# Shaping a minibinder against the surface of methyltransferase H

The surface this binder covered on ribosomal RNA large subunit methyltransferase H, from Verrucomicrobiota, was a mix of helices and loops. Methionine, phenylalanine and leucine side chains offered greasy footholds, while serines, charged residues and exposed backbone offered polar partners. The structures here were modelled rather than measured, so every effect on binding is a prediction.

Target sequence: MYRYTVIAVGKMKNRNLAALCEDFTKRLKRSGTFELIELKDGDVESEGERILETLAKRSGARVFAMGEEGKVRSSRALASQLLQLQGQPAVFIIGGAYGLSDAVKQRADELFALSPMTFTHEIARMLVCEQLYRAVSINSGSKYHHD

Starting binder, 86 residues: MSEFSSPEEAQEALEDLYMDAILFMVNYYNNGKTEESLKSLREKLEEAAERADEIEAEYRRLNGGEPSEEVEELVDRIEFYKALYS

Here is the predicted structure of the unmutated complex.
Amino acid sequence: MYRYTVIAVGKMKNRNLAALCEDFTKRLKRSGTFELIELKDGDVESEGERILETLAKRSGARVFAMGEEGKVRSSRALASQLLQLQGQPAVFIIGGAYGLSDAVKQRADELFALSPMTFTHEIARMLVCEQLYRAVSINSGSKYHHD
Amino acid sequence: MSEFSSPEEAQEALEDLYMDAILFMVNYYNNGKTEESLKSLREKLEEAAERADEIEAEYRRLNGGEPSEEVEELVDRIEFYKALYS
Repeated sequence: MYRYTVIAVGKMKNRNLAALCEDFTKRLKRSGTFELIELKDGDVESEGERILETLAKRSGARVFAMGEEGKVRSSRALASQLLQLQGQPAVFIIGGAYGLSDAVKQRADELFALSPMTFTHEIARMLVCEQLYRAVSINSGSKYHHD
Repeated sequence: MSEFSSPEEAQEALEDLYMDAILFMVNYYNNGKTEESLKSLREKLEEAAERADEIEAEYRRLNGGEPSEEVEELVDRIEFYKALYS
């Protein structure tokens, strides 16, 4: 049973992307605990303060922050990594248009990237949800039945 | 007759196709998820998956027969989208 939280800065302004993202979040909620937390955007430092306040409520979670310098993971590598958490909560942080503060990056347990390709922050949010769902799908195919 | 002049050109075409596949899904949701729009999405994703396989084969030919993990990941993501709506 997984426990995933996505912390994203700002609102999804593109309605088409929002609808697709919502479809993946609904799929994630069917098989485990999933929440998406939207934080108010602003300057990078004030966004960072809000992120850190939200993380303080989740001290036992492993924290992944999305960044250009992050380690690129294939979908199968991500699925394997999440399975190794063995139910430890995971938090995924996606910054606004101008990225994440240094304080957030230093707090994160890992920096990650979903691809060498560059994405807007709204596409990145949708892709994180999609890739989490793909990881759940991969792990369900390999799970023992009594889980 | 070669369709691409370099492995980099083939990879760029595959990246564009991947973005197209995302847009096909977005359009399906915003067209009300009707039976007609689902059939259209399935056809487009099927075509995209077949095209992705063709581009990957051309990439390998242009790359001295060698695969690329990044190219393979893009193909796998497009295949996942096809399976998701099949």

The binder met the target with helices 1 and 3. Helix 1 lay across the target's M117, F119 and L127 and reached the helix carrying N16 through D23. Helix 3 touched the target's S74, S75, L114 and P116, along with the helix carrying E130 through R134. A script chose the mutations, and each variant was compared with its parent, the best design up to that point.

## The acids of helix 3 and the tyrosines of helix 1

For E73D with D76E, the binding outlook was likely neutral. The shorter D73 kept the hydrogen bonds to target S75, including its backbone, but no longer packed against that serine. The longer E76 formed salt bridges with target R76 and R134, where D76 had only grazed R134. A loss and a gain may have cancelled, or neither mattered much. The parent stayed.

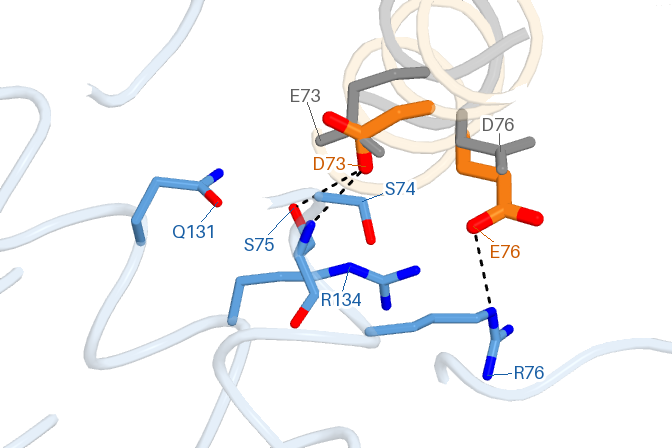
E73D and D76E near target S74, S75, R76 and R134, with old side chains in gray, new ones in orange and target residues in blue. In every panel, a dashed line is a polar contact in that particular model; the discussion ignores those that don't recur across predictions.

The Y29I variant was predicted to underperform the parent by a wide margin. The tyrosine had rested on target A19 and D23, and with isoleucine the binder could not be placed reliably. A short, branched side chain probably could not cover the surface that the ring had reached.

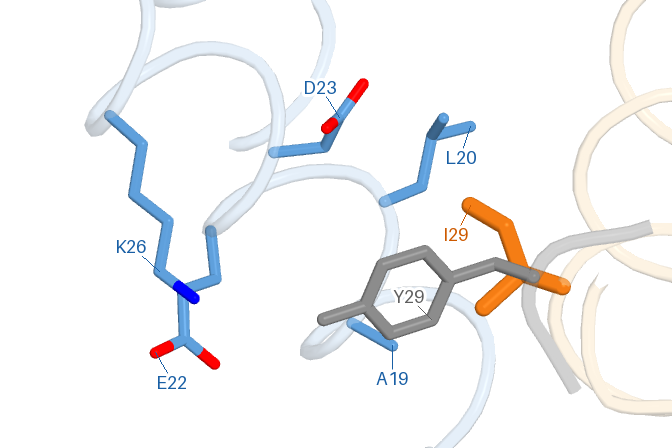
Y29I beside target A19, L20 and D23.

The form carrying D76E and E79W was expected to grip the target more tightly, and it became the parent. E76 again bridged to target R76 and R134. Position 79, previously without a lasting contact, now laid a broad indole ring against target Y144, H145 and H146, although binder L84 lost touch with target R27. Both charge pairing and added packing were plausible contributors, and neither mutation was tried alone.

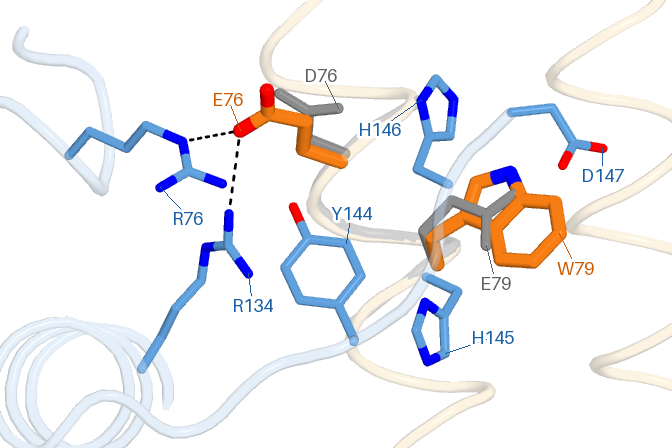
D76E and E79W with target R76, R134 and Y144 through D147.

In the double mutant Y18A and E76Q, predicted binding was sharply diminished, and no dependable complex emerged. Alanine removed the ring that had covered target M117 and F119, while glutamine removed the charge that had paired with target R76 and R134. Either loss could have been responsible.

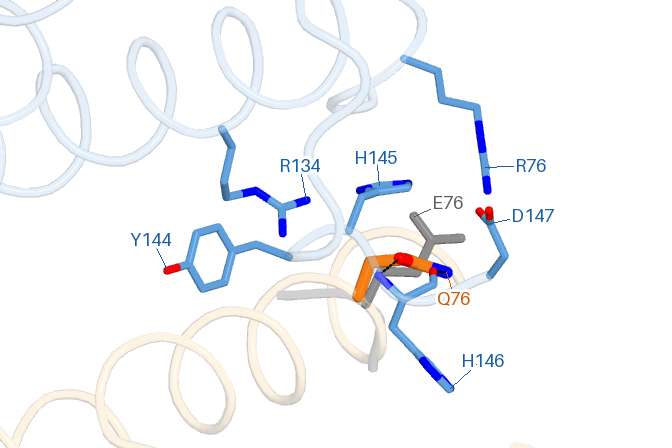
E76Q among target R76, R134 and Y144 through D147.

## Along the face of helix 3

R77H was a probable impairment, and a large one. The arginine had hydrogen-bonded to the backbone of target L114 and leaned on Q131. Histidine gave up the backbone bond and bonded to target E130 and Q131 instead. Elsewhere, binder Y18 lost target F119 and binder W79 lost target Y144. The new hydrogen bonds apparently did not make up for arginine's reach.

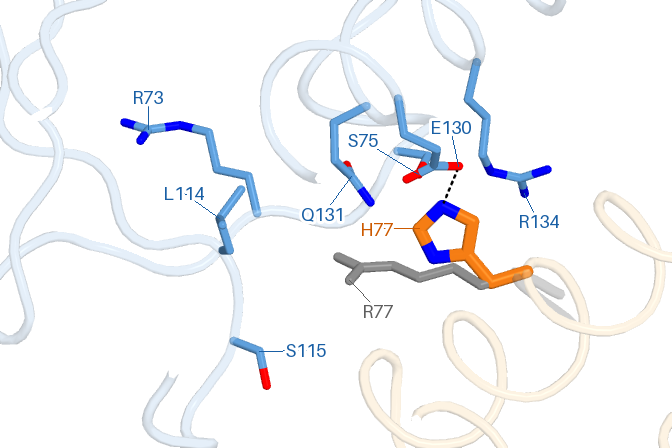
R77H with target L114, E130, Q131 and R134.

Together, E73A and E76Y greatly weakened computed binding and left the binder's placement uncertain. Alanine could not reproduce the side-chain hydrogen bonds from E73 to target S75, and tyrosine put a bulky, neutral ring where an acid had met target R76 and R134. Their separate costs remained unknown.

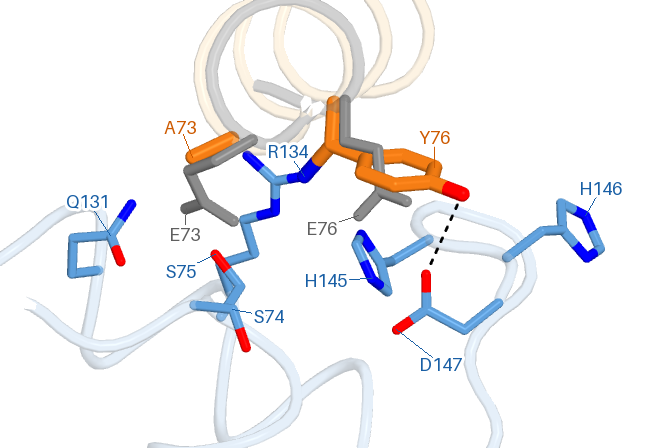
E73A and E76Y near target S74, S75 and R134.

The binding outlook for E70F was likely positive, and the mutation was carried forward. Glutamate had touched target P116, whereas phenylalanine covered both P116 and M117. Proline and methionine present largely nonpolar surfaces, which probably suited a ring better than a carboxylate. Binder R77 also gained a hydrogen bond to target Q131, while binder W79 came away from target Y144 and H145.

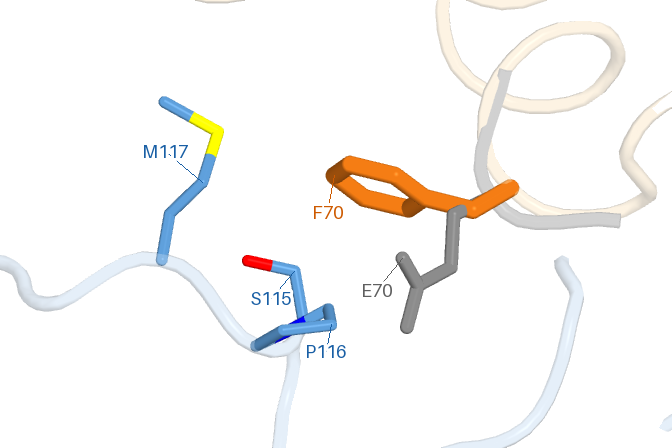
E70F against target S115, P116 and M117.

The variant with Y81W and A83E outperformed the parent in predicted binding and replaced it. Like the tyrosine, W81 packed against target E130 and hydrogen-bonded to it, as an indole NH can. E83 touched target Y144, just as alanine had. These similar contacts did not explain the gain, though a small shift in fit may have helped: binder V26 reached target L17 and binder L84 regained target R27, while binder R77 lost its bond to target Q131.

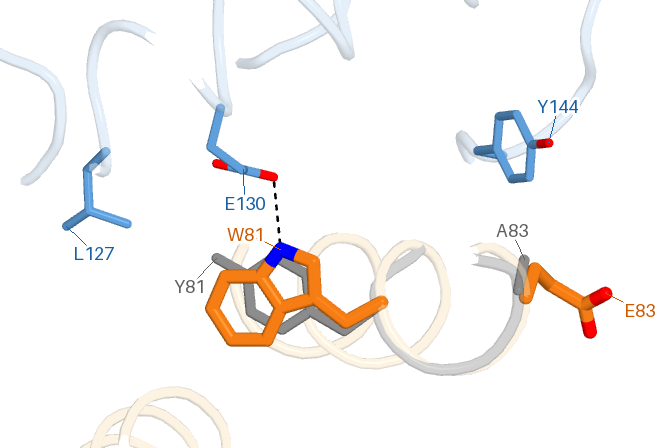
Y81W and A83E with target L127, E130 and Y144.

Made on this new parent, the R77H form was predicted to hold the target less tightly. This time histidine bonded to target S75 and lay against Q131 and R134, and binder L74 lost contact with target M117. In both backgrounds histidine had abandoned the backbone of target L114, suggesting that this bond, or the positive charge that came with arginine, was hard to replace.

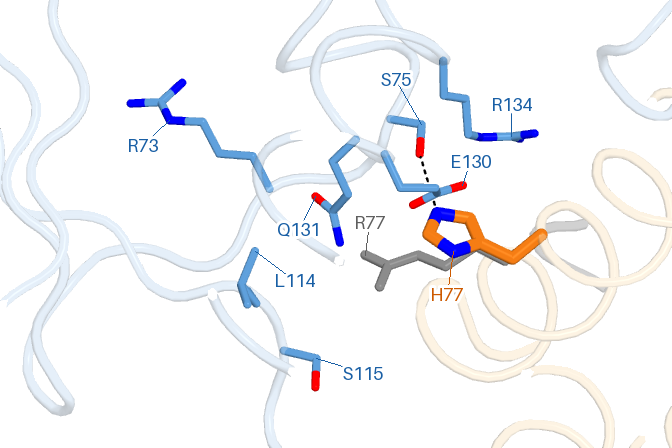
R77H with target S75, L114, Q131 and R134.

## The binder's N terminus

In mutant M1G, modelled binding was essentially preserved. Neither methionine nor glycine made a persistent contact from this terminal loop, so there was presumably little to gain or lose. The parent kept M1.

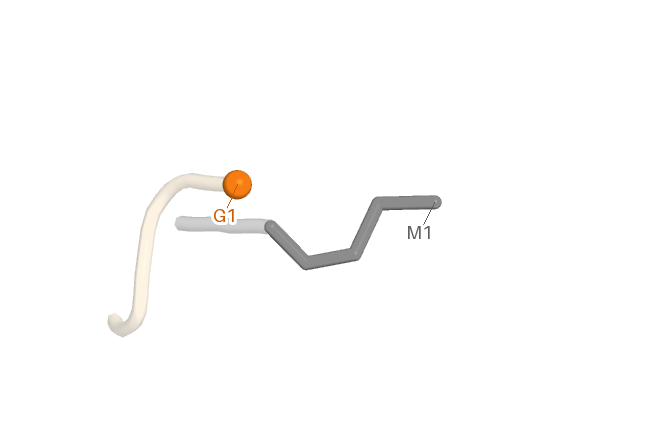
M1G, with no target residue close enough to draw.

## Hydrogen bonds on both helices

E15D with Y29F was a probable impairment of large size. D15 still touched target M117, although binder M19 no longer did. F29 kept the ring's packing on target A19, L20 and D23, but lacked the hydroxyl through which the parent's Y29 bonded to D23. That missing bond was a reasonable suspect, though the change at position 15 could also have contributed.

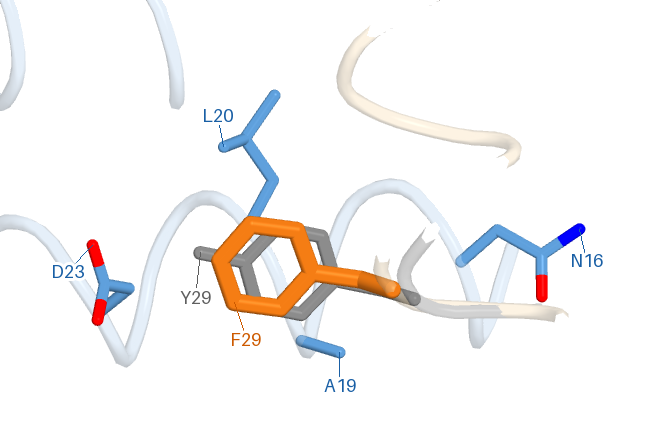
Y29F beside target N16, A19, L20 and D23.

R77F and W81P together severely weakened predicted binding, with no convincing bound arrangement. Phenylalanine could not donate arginine's hydrogen bond to the backbone of target L114. Proline removed the indole that had bonded to target E130 and, having no backbone NH, may also have distorted helix 3.

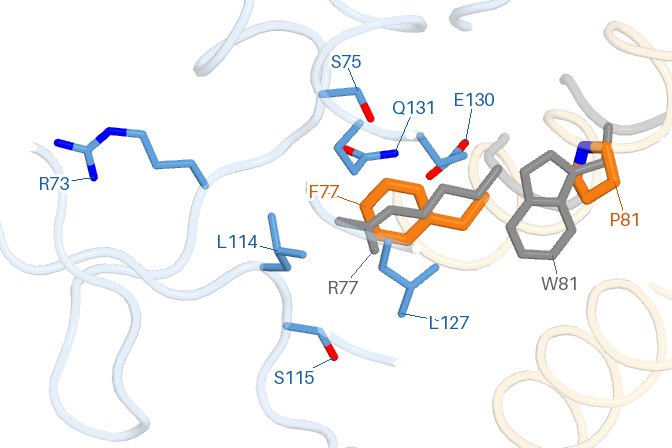
R77F and W81P laid onto the parent's pose, near target L114, L127, E130 and Q131.

For E15M with Y29H, the predicted outlook was strongly negative. M15 maintained the contact with target M117, and H29 still sat on target A19, L20 and D23. However, the hydrogen bond to D23 disappeared, and binder V26 lost target L17. Histidine can donate a hydrogen bond but may have been too short here. As with phenylalanine, the accompanying mutation at position 15 prevented a firm attribution.

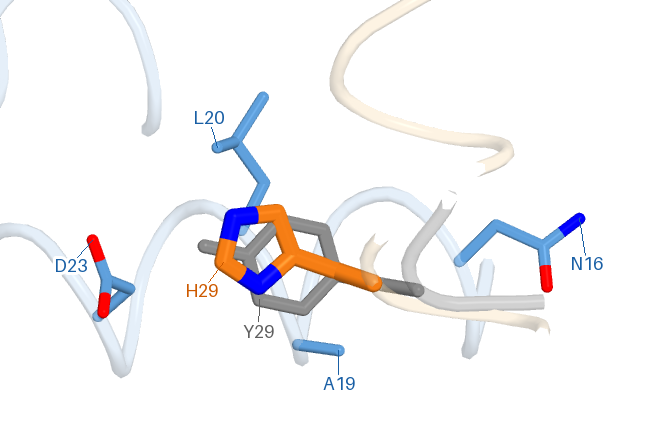
Y29H beside target N16, A19, L20 and D23.

The E73Y variant fell far below the parent in computed binding, and its position on the target could not be trusted. Glutamate had nestled against target S74 and S75, bonding to both the side chain and backbone of S75. A carboxylate suits such a site near the start of a helix, where backbone NH groups are often exposed. Aspartate had kept those bonds, whereas tyrosine probably fitted poorly in both size and chemistry.

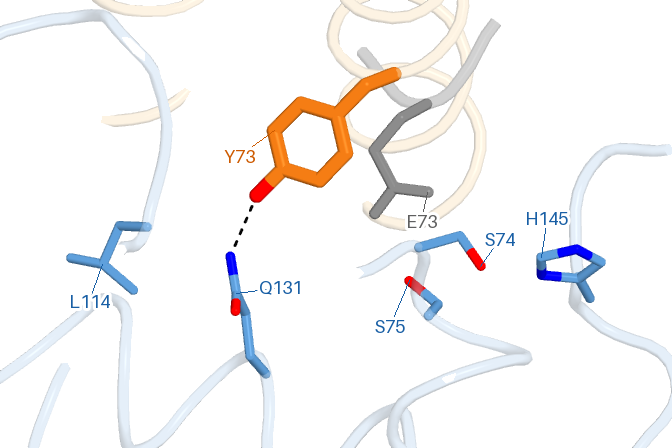
E73Y near target S74, S75, L114 and Q131.

The form with R77Y and W81F was expected to grip far less tightly, and it yielded no reliable model of the complex. Tyrosine lacked the charge and flexibility that arginine had brought to target L114, and phenylalanine had no side-chain donor for target E130. Aromatic bulk alone seemed insufficient for this pair of positions.

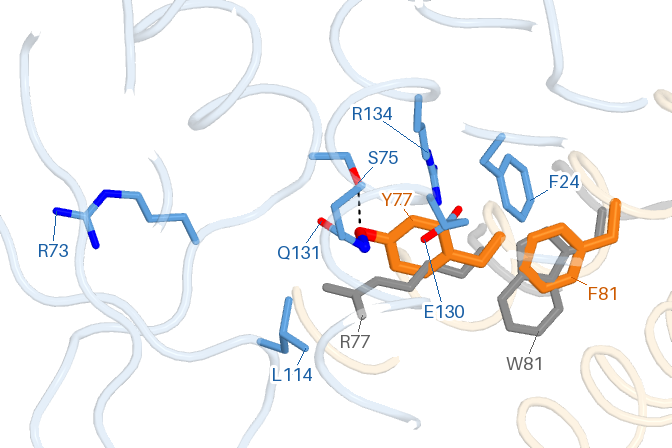
R77Y and W81F with target F24, L114, E130 and Q131.

## Helix 3 beside the target's tail

In the double mutant E76L and F80M, predicted binding was greatly diminished. L76 still touched target H146 but lost the salt bridge to R134. F80 had rested on target Y133, R134 and S137, and of these M80 retained only R134, turning instead to Y144, H145 and H146 in the target's tail. Lost charge pairing and altered packing were both possible causes.

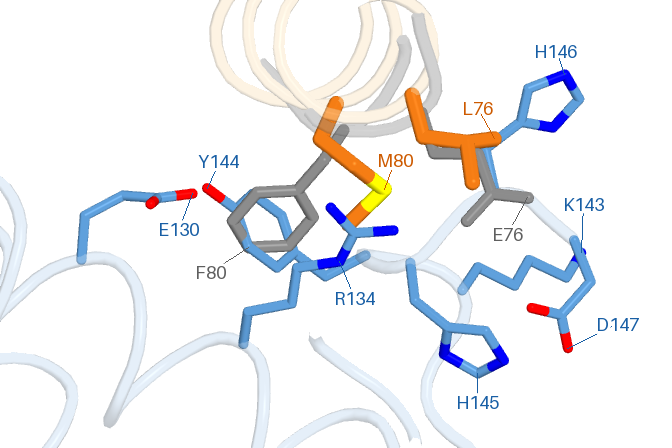
E76L and F80M with target R134, Y144, H145 and H146.

F80M alone was also a probable impairment, again large. Methionine touched target Y133, R134 and Y144, but not S137. With E76 intact, replacing the ring was enough to produce a steep predicted loss. A flat, rigid phenylalanine probably fitted this helix surface better than a flexible chain, even though both were hydrophobic.

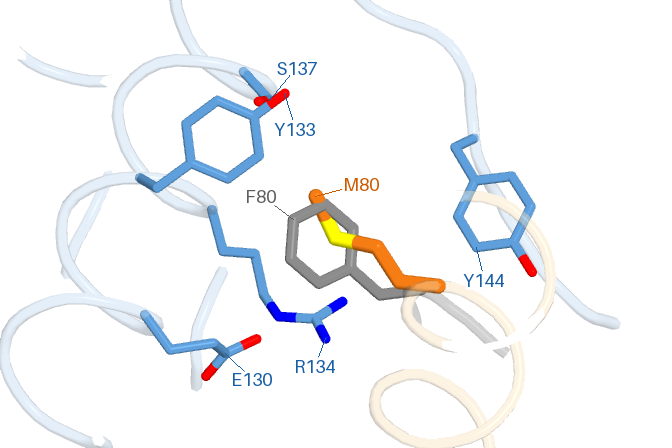
F80M among target Y133, R134, S137 and Y144.

## The tip of helix 1

N30G improved predicted binding and was kept. The asparagine had packed against target N16 and hydrogen-bonded to it, while glycine only brushed it, so the contacts did not explain the gain. Glycine may have eased the turn out of helix 1, since it readily adopts the backbone angles found at helix ends.

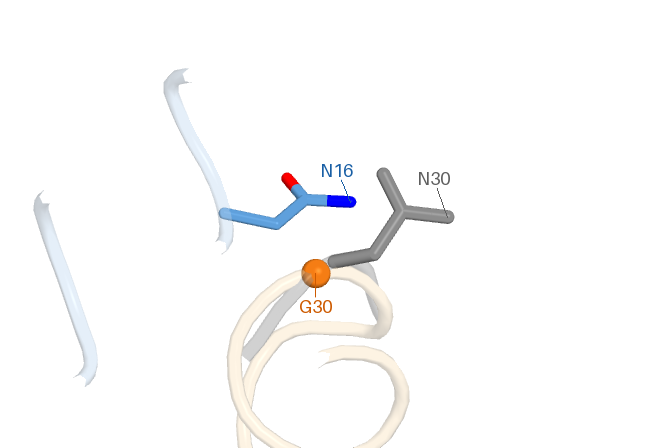
N30G beside target N16.

## What this surface wants from a binder

The best design overall carried N30G, E70F, D76E, E79W, Y81W and A83E. Its predicted binding was far better than that of the starting binder, and its interface was modelled with confidence.

Final sequence: MSEFSSPEEAQEALEDLYMDAILFMVNYYGNGKTEESLKSLREKLEEAAERADEIEAEYRRLNGGEPSEFVEELVERIWFWKELYS

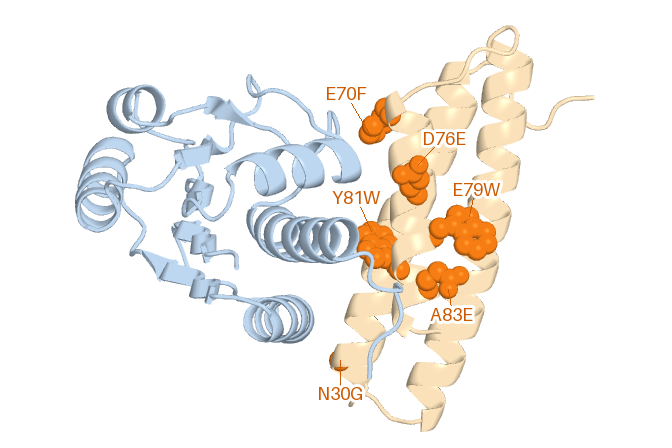
The final complex, with the target in pale blue, the binder in pale orange and side chains that differ from the start as orange spheres.

The predictions favored nonpolar cover for the target's P116, M117 and F119 loop, supplied by binder Y18, M19, F70 and L74. The clearest evidence was the gain from phenylalanine at position 70. Binder I22, M25, V26 and L84 added hydrophobic packing but were never varied. Position 80 favored phenylalanine against target Y133 and R134, and position 29 favored tyrosine, with its ring on target A19 and L20 and its hydroxyl at D23. Next door, glycine was preferred to asparagine.

Among the polar contacts, the predictions favored an acid at binder position 73 for target S75 and arginine at 77 for the backbone of target L114. Glutamate at 76 facing the target's arginines, tryptophan at 79, glutamate at 83, and a ring at 81 able to donate a hydrogen bond to target E130 were supported only in combination with other mutations.

The changes to avoid, by these predictions, were trading interface rings for smaller or more flexible side chains, putting aromatic residues at 73 or 77, and probably introducing proline into helix 3. Shape, reach and the particular hydrogen-bond partner appeared to matter more than simply keeping a side chain in touch with the target.